The target is a peptidoglycan binding-like domain-containing protein from Legionellaceae.

Target sequence: MGKQYTANAYCNEEKIATKEGDDIDQLYAWMVLQANGNFGDVHGEIIDNTTNKIVRKFQKAYED

Starting antibody Fv, with each chain numbered sequentially: VH: EVQLVESGGGLVQPGGSLRLSCAASGYRFRSYYINWVRQAPGKGLEWVGDISMSSGITNYNQNFKDRFTISRDKSKNTAYLQMNSLRAEDTAVYYCARERGVWGDIFFLAYWGQGTLVTVSS VL: DIQMTQSPSSLSASVGDRVTITCRASESVSYFGKNNLNWFQQKPGKAPKLLIYSASSLQSGVPSRFSGSGSGTDFTLTISSLQPEDFATYYCHQDRGSEQAFGQGTKVEIK

Predicted structure:
Amino acid sequence: MGKQYTANAYCNEEKIATKEGDDIDQLYAWMVLQANGNFGDVHGEIIDNTTNKIVRKFQKAYED
Amino acid sequence: EVQLVESGGGLVQPGGSLRLSCAASGYRFRSYYINWVRQAPGKGLEWVGDISMSSGITNYNQNFKDRFTISRDKSKNTAYLQMNSLRAEDTAVYYCARERGVWGDIFFLAYWGQGTLVTVSS
Amino acid sequence: DIQMTQSPSSLSASVGDRVTITCRASESVSYFGKNNLNWFQQKPGKAPKLLIYSASSLQSGVPSRFSGSGSGTDFTLTISSLQPEDFATYYCHQDRGSEQAFGQGTKVEIK
């Protein structure tokens, strides 16, 4: 069995990075780092690999 | 302007199927989550499920997961609700709603369509 | 899944009254330091309108007479001075994790 969670980061609707891990907080911090290096519409999600459900979301919001 | 438009509602017999569409427009729409919420006449709101427009991953209210399927067409910025084995109790207005996120992990249902009526009757 | 229970189911009030509505979750909706609890207003024939997100944050354009409080399992929506346009049905909503749920609603009627 691999890692319990997968984090995927997207910029401008394109997946730019993915990371597996067992610690949601570390994966969330990793997603935030993706936003700091990119100017586009960055967002992400963490998936529980055992349930295939999204368990945490991230958005770098630019002002409306 | 952010707009959500549901379509595909109508009259269907018990045991039938129906597919609803939720078309989103506005230049800030492309990346996030579309939710389906229904409301039977005179009743409260009931969350049906959602879909990530980026990944296509879905989450369901367990009461519906065997009969309802949510999908999306990313190129059309449209989500779908496929409803099978319909029953009289599925009669409701079906809304789609889009989450708006603020910086970080706070998301909420800020944008709603006007709804489409599904009537299941023999 | 997390069940949401509102109290009361309905109430009658006069313009100017202070109104409180409570919402209880069957398990905590607090998660990573945030309260995953939102409040909606709905008028007949209309889609729901977001009032409060994250238990206490006022949505843009919503009058300051609306406020929310609470954490964990117990939450309150308060209308400090009821106005004629506030007669509506109010729903709490939880969005913890992957599954969401609404309370059964509270109908606020004119006395």
């Amino acid at each position: 069995m691999g890692k319990q969670y997968t984090a995927n980061a997207y910029c401008n609707e394109e997946k730019i990075a993915t990371k597996e891990g067992d610690d949601i907080d570390q994966l969330y911090a990793w997603m935030v780092l993706q936003a700091n290096g990119n100017f586009g519409d960055v967002h992400g999600e963490i998936i529980d690999n055992t349930t295939n459900k999204i368990v945490r979301k991230f958005q770098k919001a630019y002002e409306d | 302007e952010v707009q959500l438009v549901e379509s595909g509602g109508g009259l269907v017999q018990p045991g039938g199927s129906l597919r609803l569409s939720c078309a989103a427009s506005g230049y800030r729409f492309r990346s996030y989550y579309i939710n389906w919420v229904r409301q039977a006449p005179g009743k409260g709101l009931e969350w049906v499920g959602d879909i990530s427009m980026s990944s296509g991953i879905t989450n369901y209210n367990q009461n519906f997961k065997d009969r309802f399927t949510i999908s999306r067409d990313k190129s059309k910025n449209t989500a779908y609700l496929q409803m099978n084995s319909l029953r009289a109790e599925d009669t409701a207005v079906y809304y789609c709603a889009r989450e708006r996120g603020v910086w970080g992990d706070i998301f909420f249902l800020a944008y709603w369509g006007q709804g489409t009526l599904v009537t299941v009757s023999s | 899944d997390i069940q949401m229970t509102q109290s009361p189911s309905s109430l009658s009030a006069s313009v100017g009254d202070r109104v409180t509505i409570t919402c209880r979750a069957s398990e905590s909706v607090s998660y990573f330091g945030k309260n995953n609890l939102n409040w909606f207003q709905q008028k007949p024939g209309k889609a729901p309108k977001l009032l409060i997100y994250s238990a206490s944050s006022l949505q843009s354009g919503v009058p300051s007479r609306f406020s929310g409080s609470g954490s964990g399992t117990d939450f309150t929506l308060t209308i400090s001075s009821l106005q004629p346009e506030d007669f509506a049905t109010y729903y709490c909503h939880q969005d913890r994790g992957s599954e969401q749920a609404f309370g059964q609603g509270t109908k606020v009627e004119i006395k």

Every structure and binding outcome we discuss is a computed prediction, not a measurement.

We begin with heavy D50E+S55R and light S98N, and predicted binding is sharply reduced. In the starting design, heavy S55 hydrogen-bonds to target E45, light S98 rests against target K53, and heavy D50 has no lasting contact. The variant cannot be placed reliably on the target, so its contacts offer no explanation. The starting design remains the current lead.

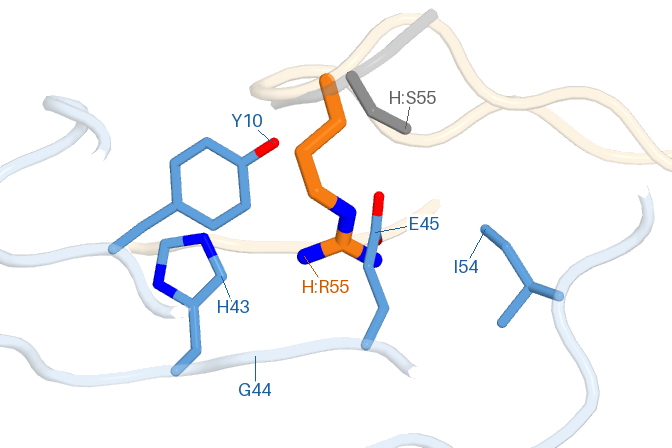
Heavy S55R, overlaid on the earlier pose near target Y10, H43, E45 and I54, with the old side chain gray, the new one orange and target residues blue. These views use one predicted model apiece and draw its polar contacts as dashes; the discussion ignores those that don't recur across predictions.

Round two, heavy Y33D+R100Y+D105W, is computed to be highly unfavorable. Before the edits, heavy Y33 hydrogen-bonds to target E45, while heavy R100 and D105 form salt bridges with target D64 and R56, respectively. Afterward, no dependable pose emerges. Removing two charge pairs and placing an acid beside target E45 could all contribute.

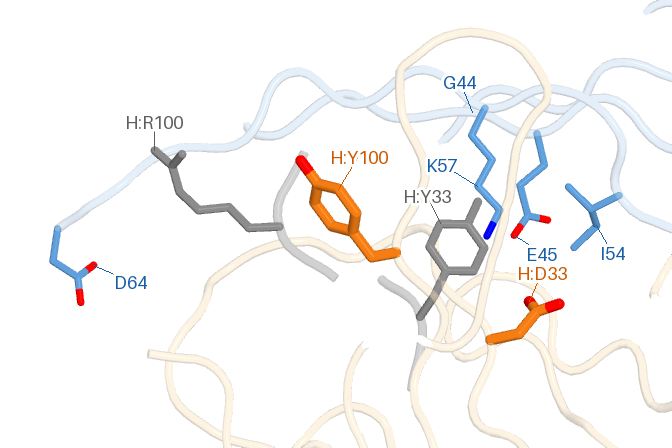
Heavy Y33D+R100Y with target E45, I54, K57 and D64.

Next come heavy F29Y+R100K and light S98A, which are predicted to be beneficial. In CDR-H1, heavy Y29 lies against target D41, where phenylalanine had no steady partner. Heavy K100 and light A98 make no consistent contact here, giving up those with target D64 and K53. The added hydroxyl may suit this polar patch, although we cannot credit any single edit. All three carry forward into the current lead.

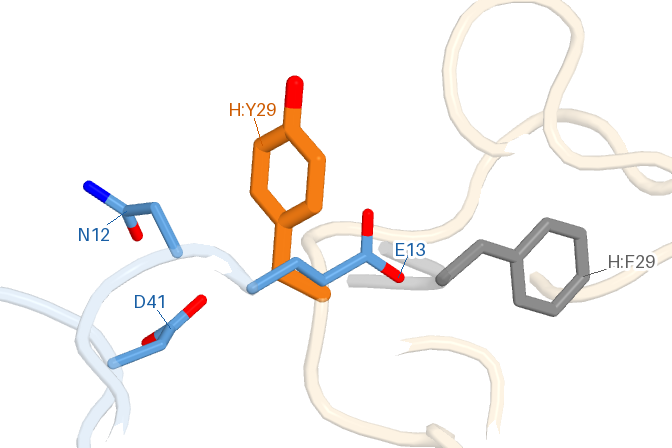
Heavy F29Y near target N12, E13 and D41, with the old binder overlaid on the new pose.

With heavy I57L+F107L and light Y31M, predicted binding is greatly reduced. Heavy L57 still meets target I47 and I54, but heavy L107 loses the ring's packing against target K57, F58 and Q59. Light M31 trades a hydrogen bond to the target V55 backbone for contact with target Y28 and R56, and the pose shifts. The two aromatic residues may help align the antibody along this strand.

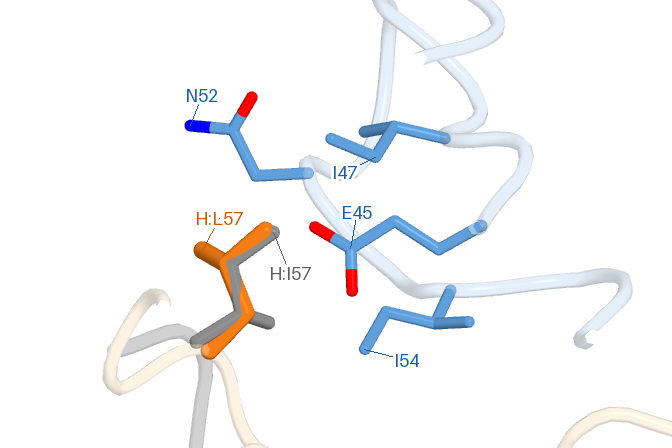
Heavy I57L with target E45, I47, N52 and I54.

Round five combines heavy Y32V+G104Y with light F32L and is predicted to be deleterious. Heavy V32 loses the tyrosine's contacts with target E13, H43 and Q59. Light L32 keeps target R56 but no longer reaches the helix at target I24 and D25. Heavy Y104 retains its backbone hydrogen bond with target Q59 and adds packing on target F58, but heavy W103 loses that same partner, suggesting that the rings compete for space.

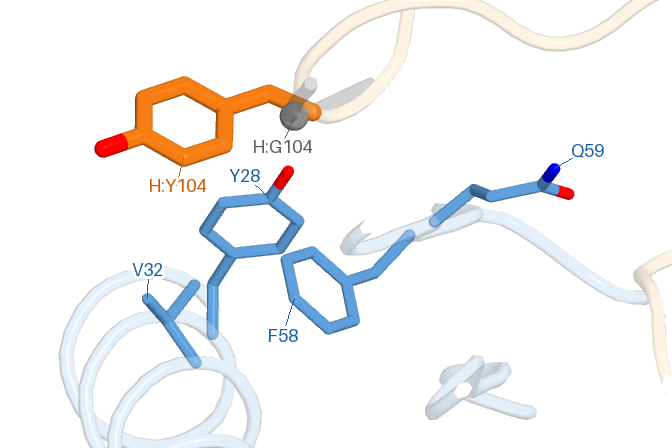
Heavy G104Y with target Y28, V32, F58 and Q59.

For heavy R28Y+Y33L+V102L, the computed effect is strongly unfavorable. Heavy positions 28 and 102 have little or no contact either way. Heavy L33 still leans on target K57, but it loses both the packing and the hydrogen bond to target E45. Leucine has no hydroxyl to offer that carboxylate, which is a plausible cause.

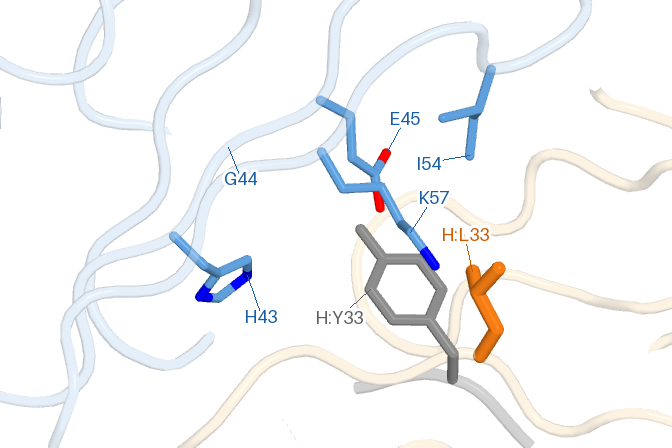
Heavy Y33L with target H43, E45, I54 and K57.

In round seven, heavy R28N+S54N and light Y31L reduce predicted binding. Heavy N28 stays out of contact, and heavy N54 preserves serine's packing against target Y10 and hydrogen bond to target H43. The clearest loss is at light L31, whose hydrocarbon side chain cannot hydrogen-bond to the target V55 backbone. A regained salt bridge between heavy K100 and target D64 apparently does not compensate.

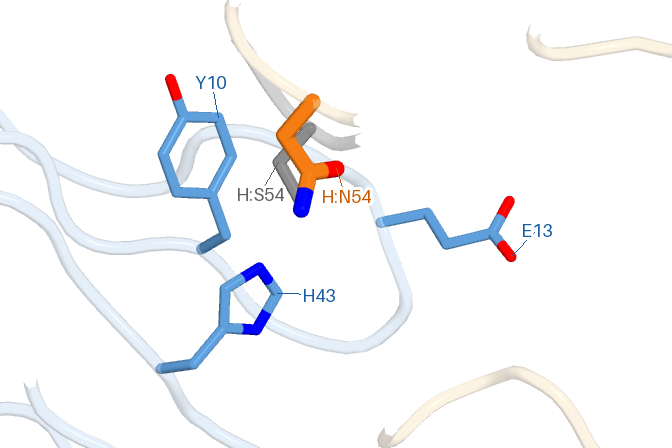
Heavy S54N with target Y10, E13 and H43.

Heavy V102T+G104S+D105E, all in CDR-H3, is predicted to be severely deleterious. Heavy T102 remains peripheral, while heavy S104 loses the backbone pairing with target Q59. Heavy E105 keeps the salt bridge to target R56, but its backbone no longer bonds to target Y28. Glycine may allow a loop shape that serine disfavors, though this round does not isolate it.

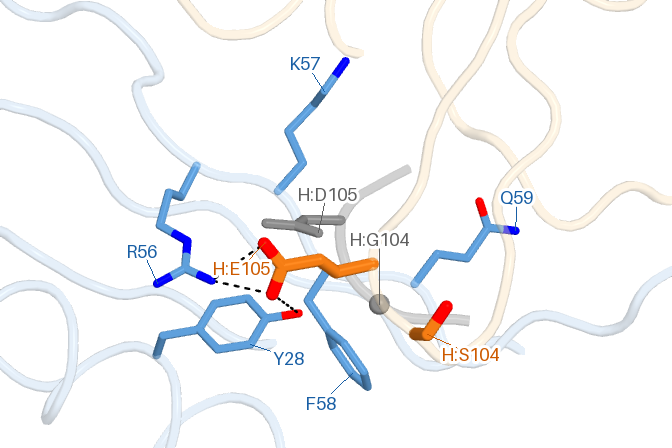
Heavy G104S+D105E with target Y28, R56, K57, F58 and Q59.

Round nine brings heavy Y32S+S52I+S55L, and predicted binding is much reduced. Heavy S52 and S55 in CDR-H2 both hydrogen-bond to target E45, which neither hydrophobic replacement can do. Heavy S32 drops out of contact, the antibody moves, and heavy Y33 also lets go of target E45. That acid appears to favor a cluster of hydroxyl donors.

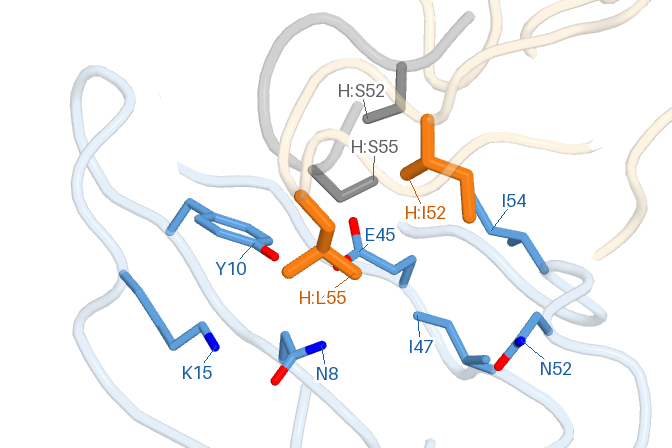
Heavy S52I+S55L with target Y10, E45, I47 and I54.

Heavy Y27I+G104D with light F32L is computed to be very unfavorable. In the current lead, heavy Y27 has no stable contact, heavy G104 pairs with the target Q59 backbone, and light F32 covers target I24, D25 and R56. The variant's placement is too uncertain to interpret. One possibility is that a charge is poorly tolerated where the two backbones meet.

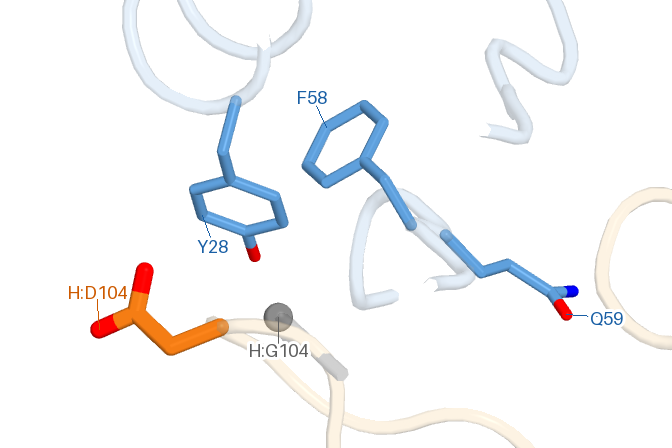
Heavy G104D with target Y28, F58 and Q59.

In round eleven, heavy Y29M+T58L+G104F causes a large reduction in predicted binding. The original residues supply packing against target D41 and backbone hydrogen bonds to target K53 and Q59, respectively. Again we have no trustworthy pose. Bulk at heavy 104 is at most a partial explanation, since tyrosine there kept the backbone bond.

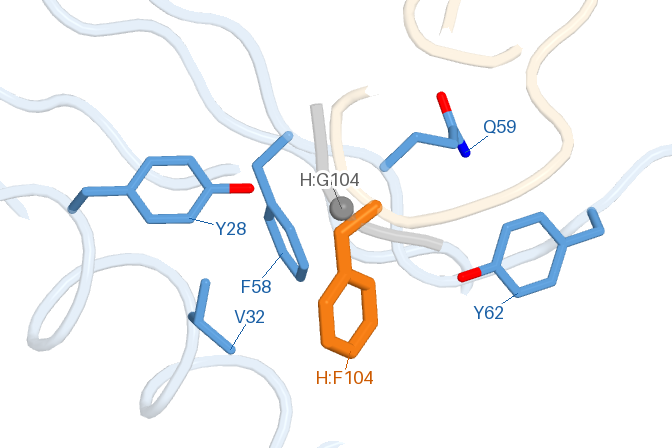
Heavy G104F with target Y28, V32, F58, Q59 and Y62.

Now take heavy Y32P+V102L and light G97P: predicted binding is improved. Heavy P32 keeps only target H43 among the tyrosine's partners. Heavy L102 grazes target Q59 and A61 as valine did, and light P97 just brushes target I54 and V55. Elsewhere, heavy R98 gains a salt bridge to target E13, heavy S54 meets that same residue, and light Y31 settles against target V55. The prolines may shape their loops in ways that help other residues engage, but their effects are not separated. This variant becomes the current lead.

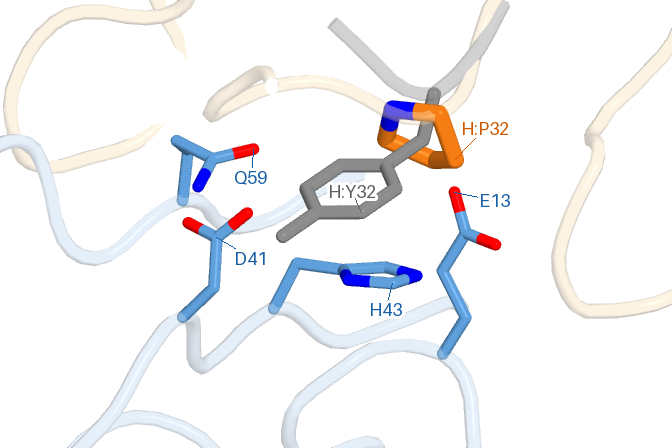
Heavy Y32P with target E13, D41, H43 and Q59.

Round thirteen, heavy S55H+W103Q with light Y31M, is predicted to be highly deleterious. Heavy H55 still hydrogen-bonds to target E45, but heavy S52 stops doing so. Heavy Q103 keeps target K60 and bonds to the target A61 backbone, yet gives up tryptophan's hydrophobic contacts with target A35 and F58. Light M31 loses the bond to target V55. The new polar contact seems a poor exchange for these losses.

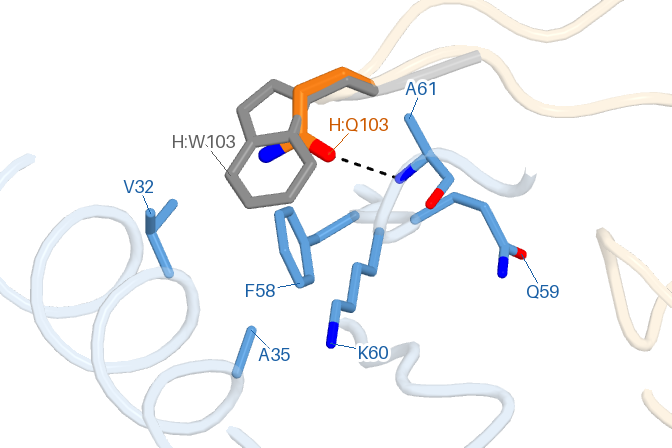
Heavy W103Q with target A35, F58, K60 and A61.

After heavy S52I+W103L and light Y31S, predicted binding is steeply reduced. Heavy I52 touches target I54 instead of bonding to target E45, and heavy Y33 loses that acid too. Heavy L103 only skims target A61, while light S31 makes no lasting contact. Reach may matter here: leucine is hydrophobic and serine has a hydroxyl, but each is shorter than the aromatic residue it replaces.

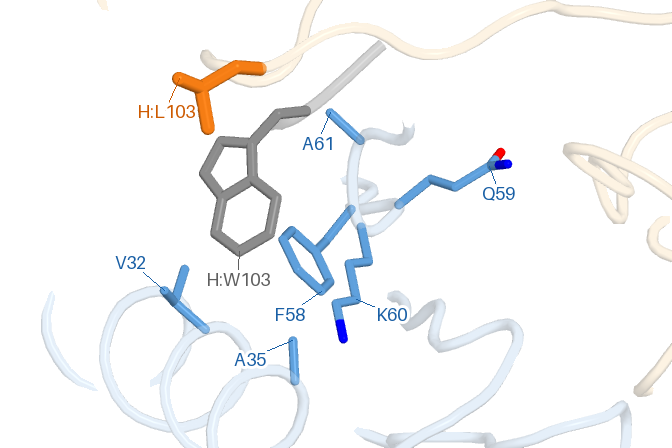
Heavy W103L with target A35, F58, K60 and A61.

Heavy S54V+D105E with light F32Y is predicted to be roughly neutral. Heavy V54 stays against target Y10 and E13 without the hydrogen bond to target H43, and light Y32 keeps target R56 but loses target I24. Heavy E105 preserves the salt bridge with target R56 and adds a bond to the target K57 backbone. Gains may offset losses, and glutamate alone now looks unlikely to explain round eight. The current lead stays as it is.

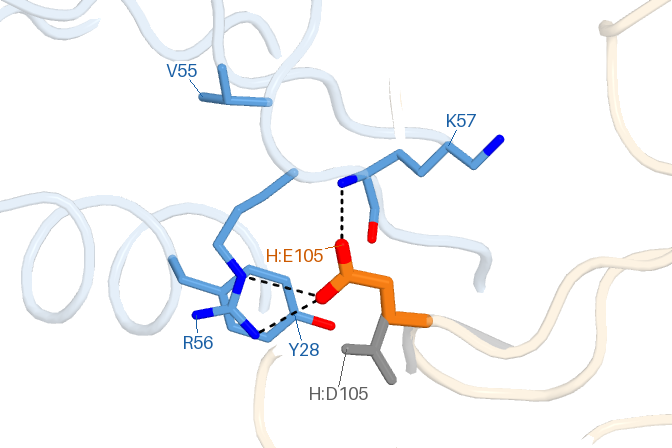
Heavy D105E with target Y28, V55, R56 and K57.

Round sixteen pairs heavy G101L+Y111F with light Y31Q, and the computed result is strongly unfavorable. Heavy L101 makes closer contact with target Q59, heavy F111 loses a marginal contact with target D64, and light Q31 disengages from target V55. Losing the light-chain tyrosine again accompanies a setback, although replacing a CDR-H3 glycine could also strain that loop.

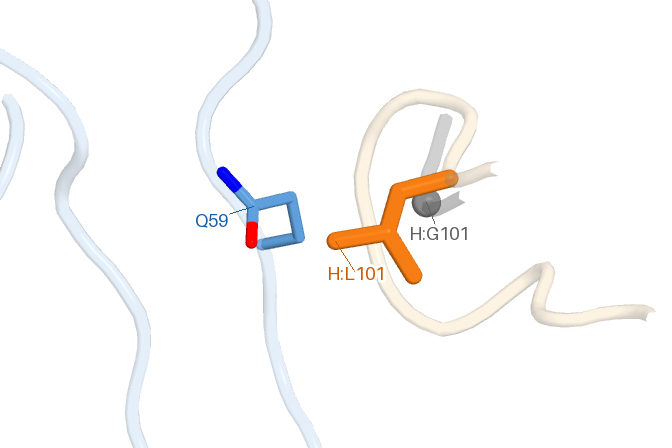
Heavy G101L with target Q59.

The best design overall comes from round twelve. It carries heavy F29Y+Y32P+R100K+V102L and light G97P+S98A. Its interface is modelled with confidence, and its predicted binding is greatly improved over the start.

Final sequence: VH: EVQLVESGGGLVQPGGSLRLSCAASGYRYRSPYINWVRQAPGKGLEWVGDISMSSGITNYNQNFKDRFTISRDKSKNTAYLQMNSLRAEDTAVYYCAREKGLWGDIFFLAYWGQGTLVTVSS VL: DIQMTQSPSSLSASVGDRVTITCRASESVSYFGKNNLNWFQQKPGKAPKLLIYSASSLQSGVPSRFSGSGSGTDFTLTISSLQPEDFATYYCHQDRPAEQAFGQGTKVEIK

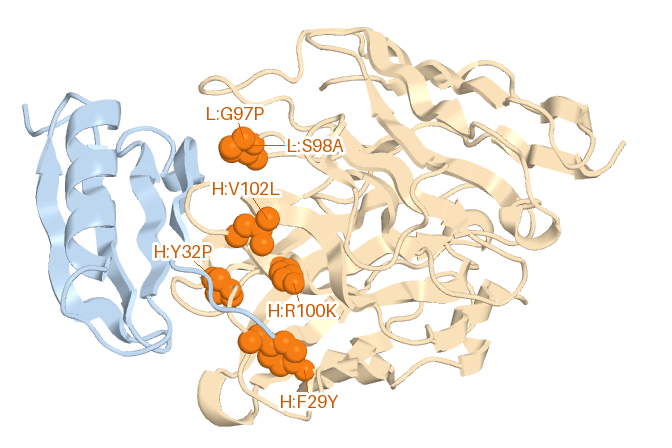
The final complex, with the target pale blue, the binder pale orange and side chains that differ from the start as orange spheres.

So what does this target want from a binder? The predictions favor hydroxyl donors around target E45, supplied by heavy Y33, S52 and S55. Along target V55 to K60, they favor large aromatics at light Y31 and heavy W103 and F107, with glycine at heavy 104 pairing backbone to backbone. Heavy I57 and light F32 add hydrophobic cover at target I47, I54 and I24.

The favored design also matches charges. Heavy E99 and an acid at heavy 105 face target K57 and R56, while heavy K74, R98 and K100 pair with target E14, E13 and D64. Heavy 54 appears more tolerant of change, and the predicted gains come from combinations around this core, including tyrosine at heavy 29 and prolines at heavy 32 and light 97.

The predictions argue against hydrophobic replacements for the donors to target E45, against swapping the central aromatics for smaller side chains, and against substituting heavy G104. Because the edits always come in groups, each of these single-position preferences remains an inference.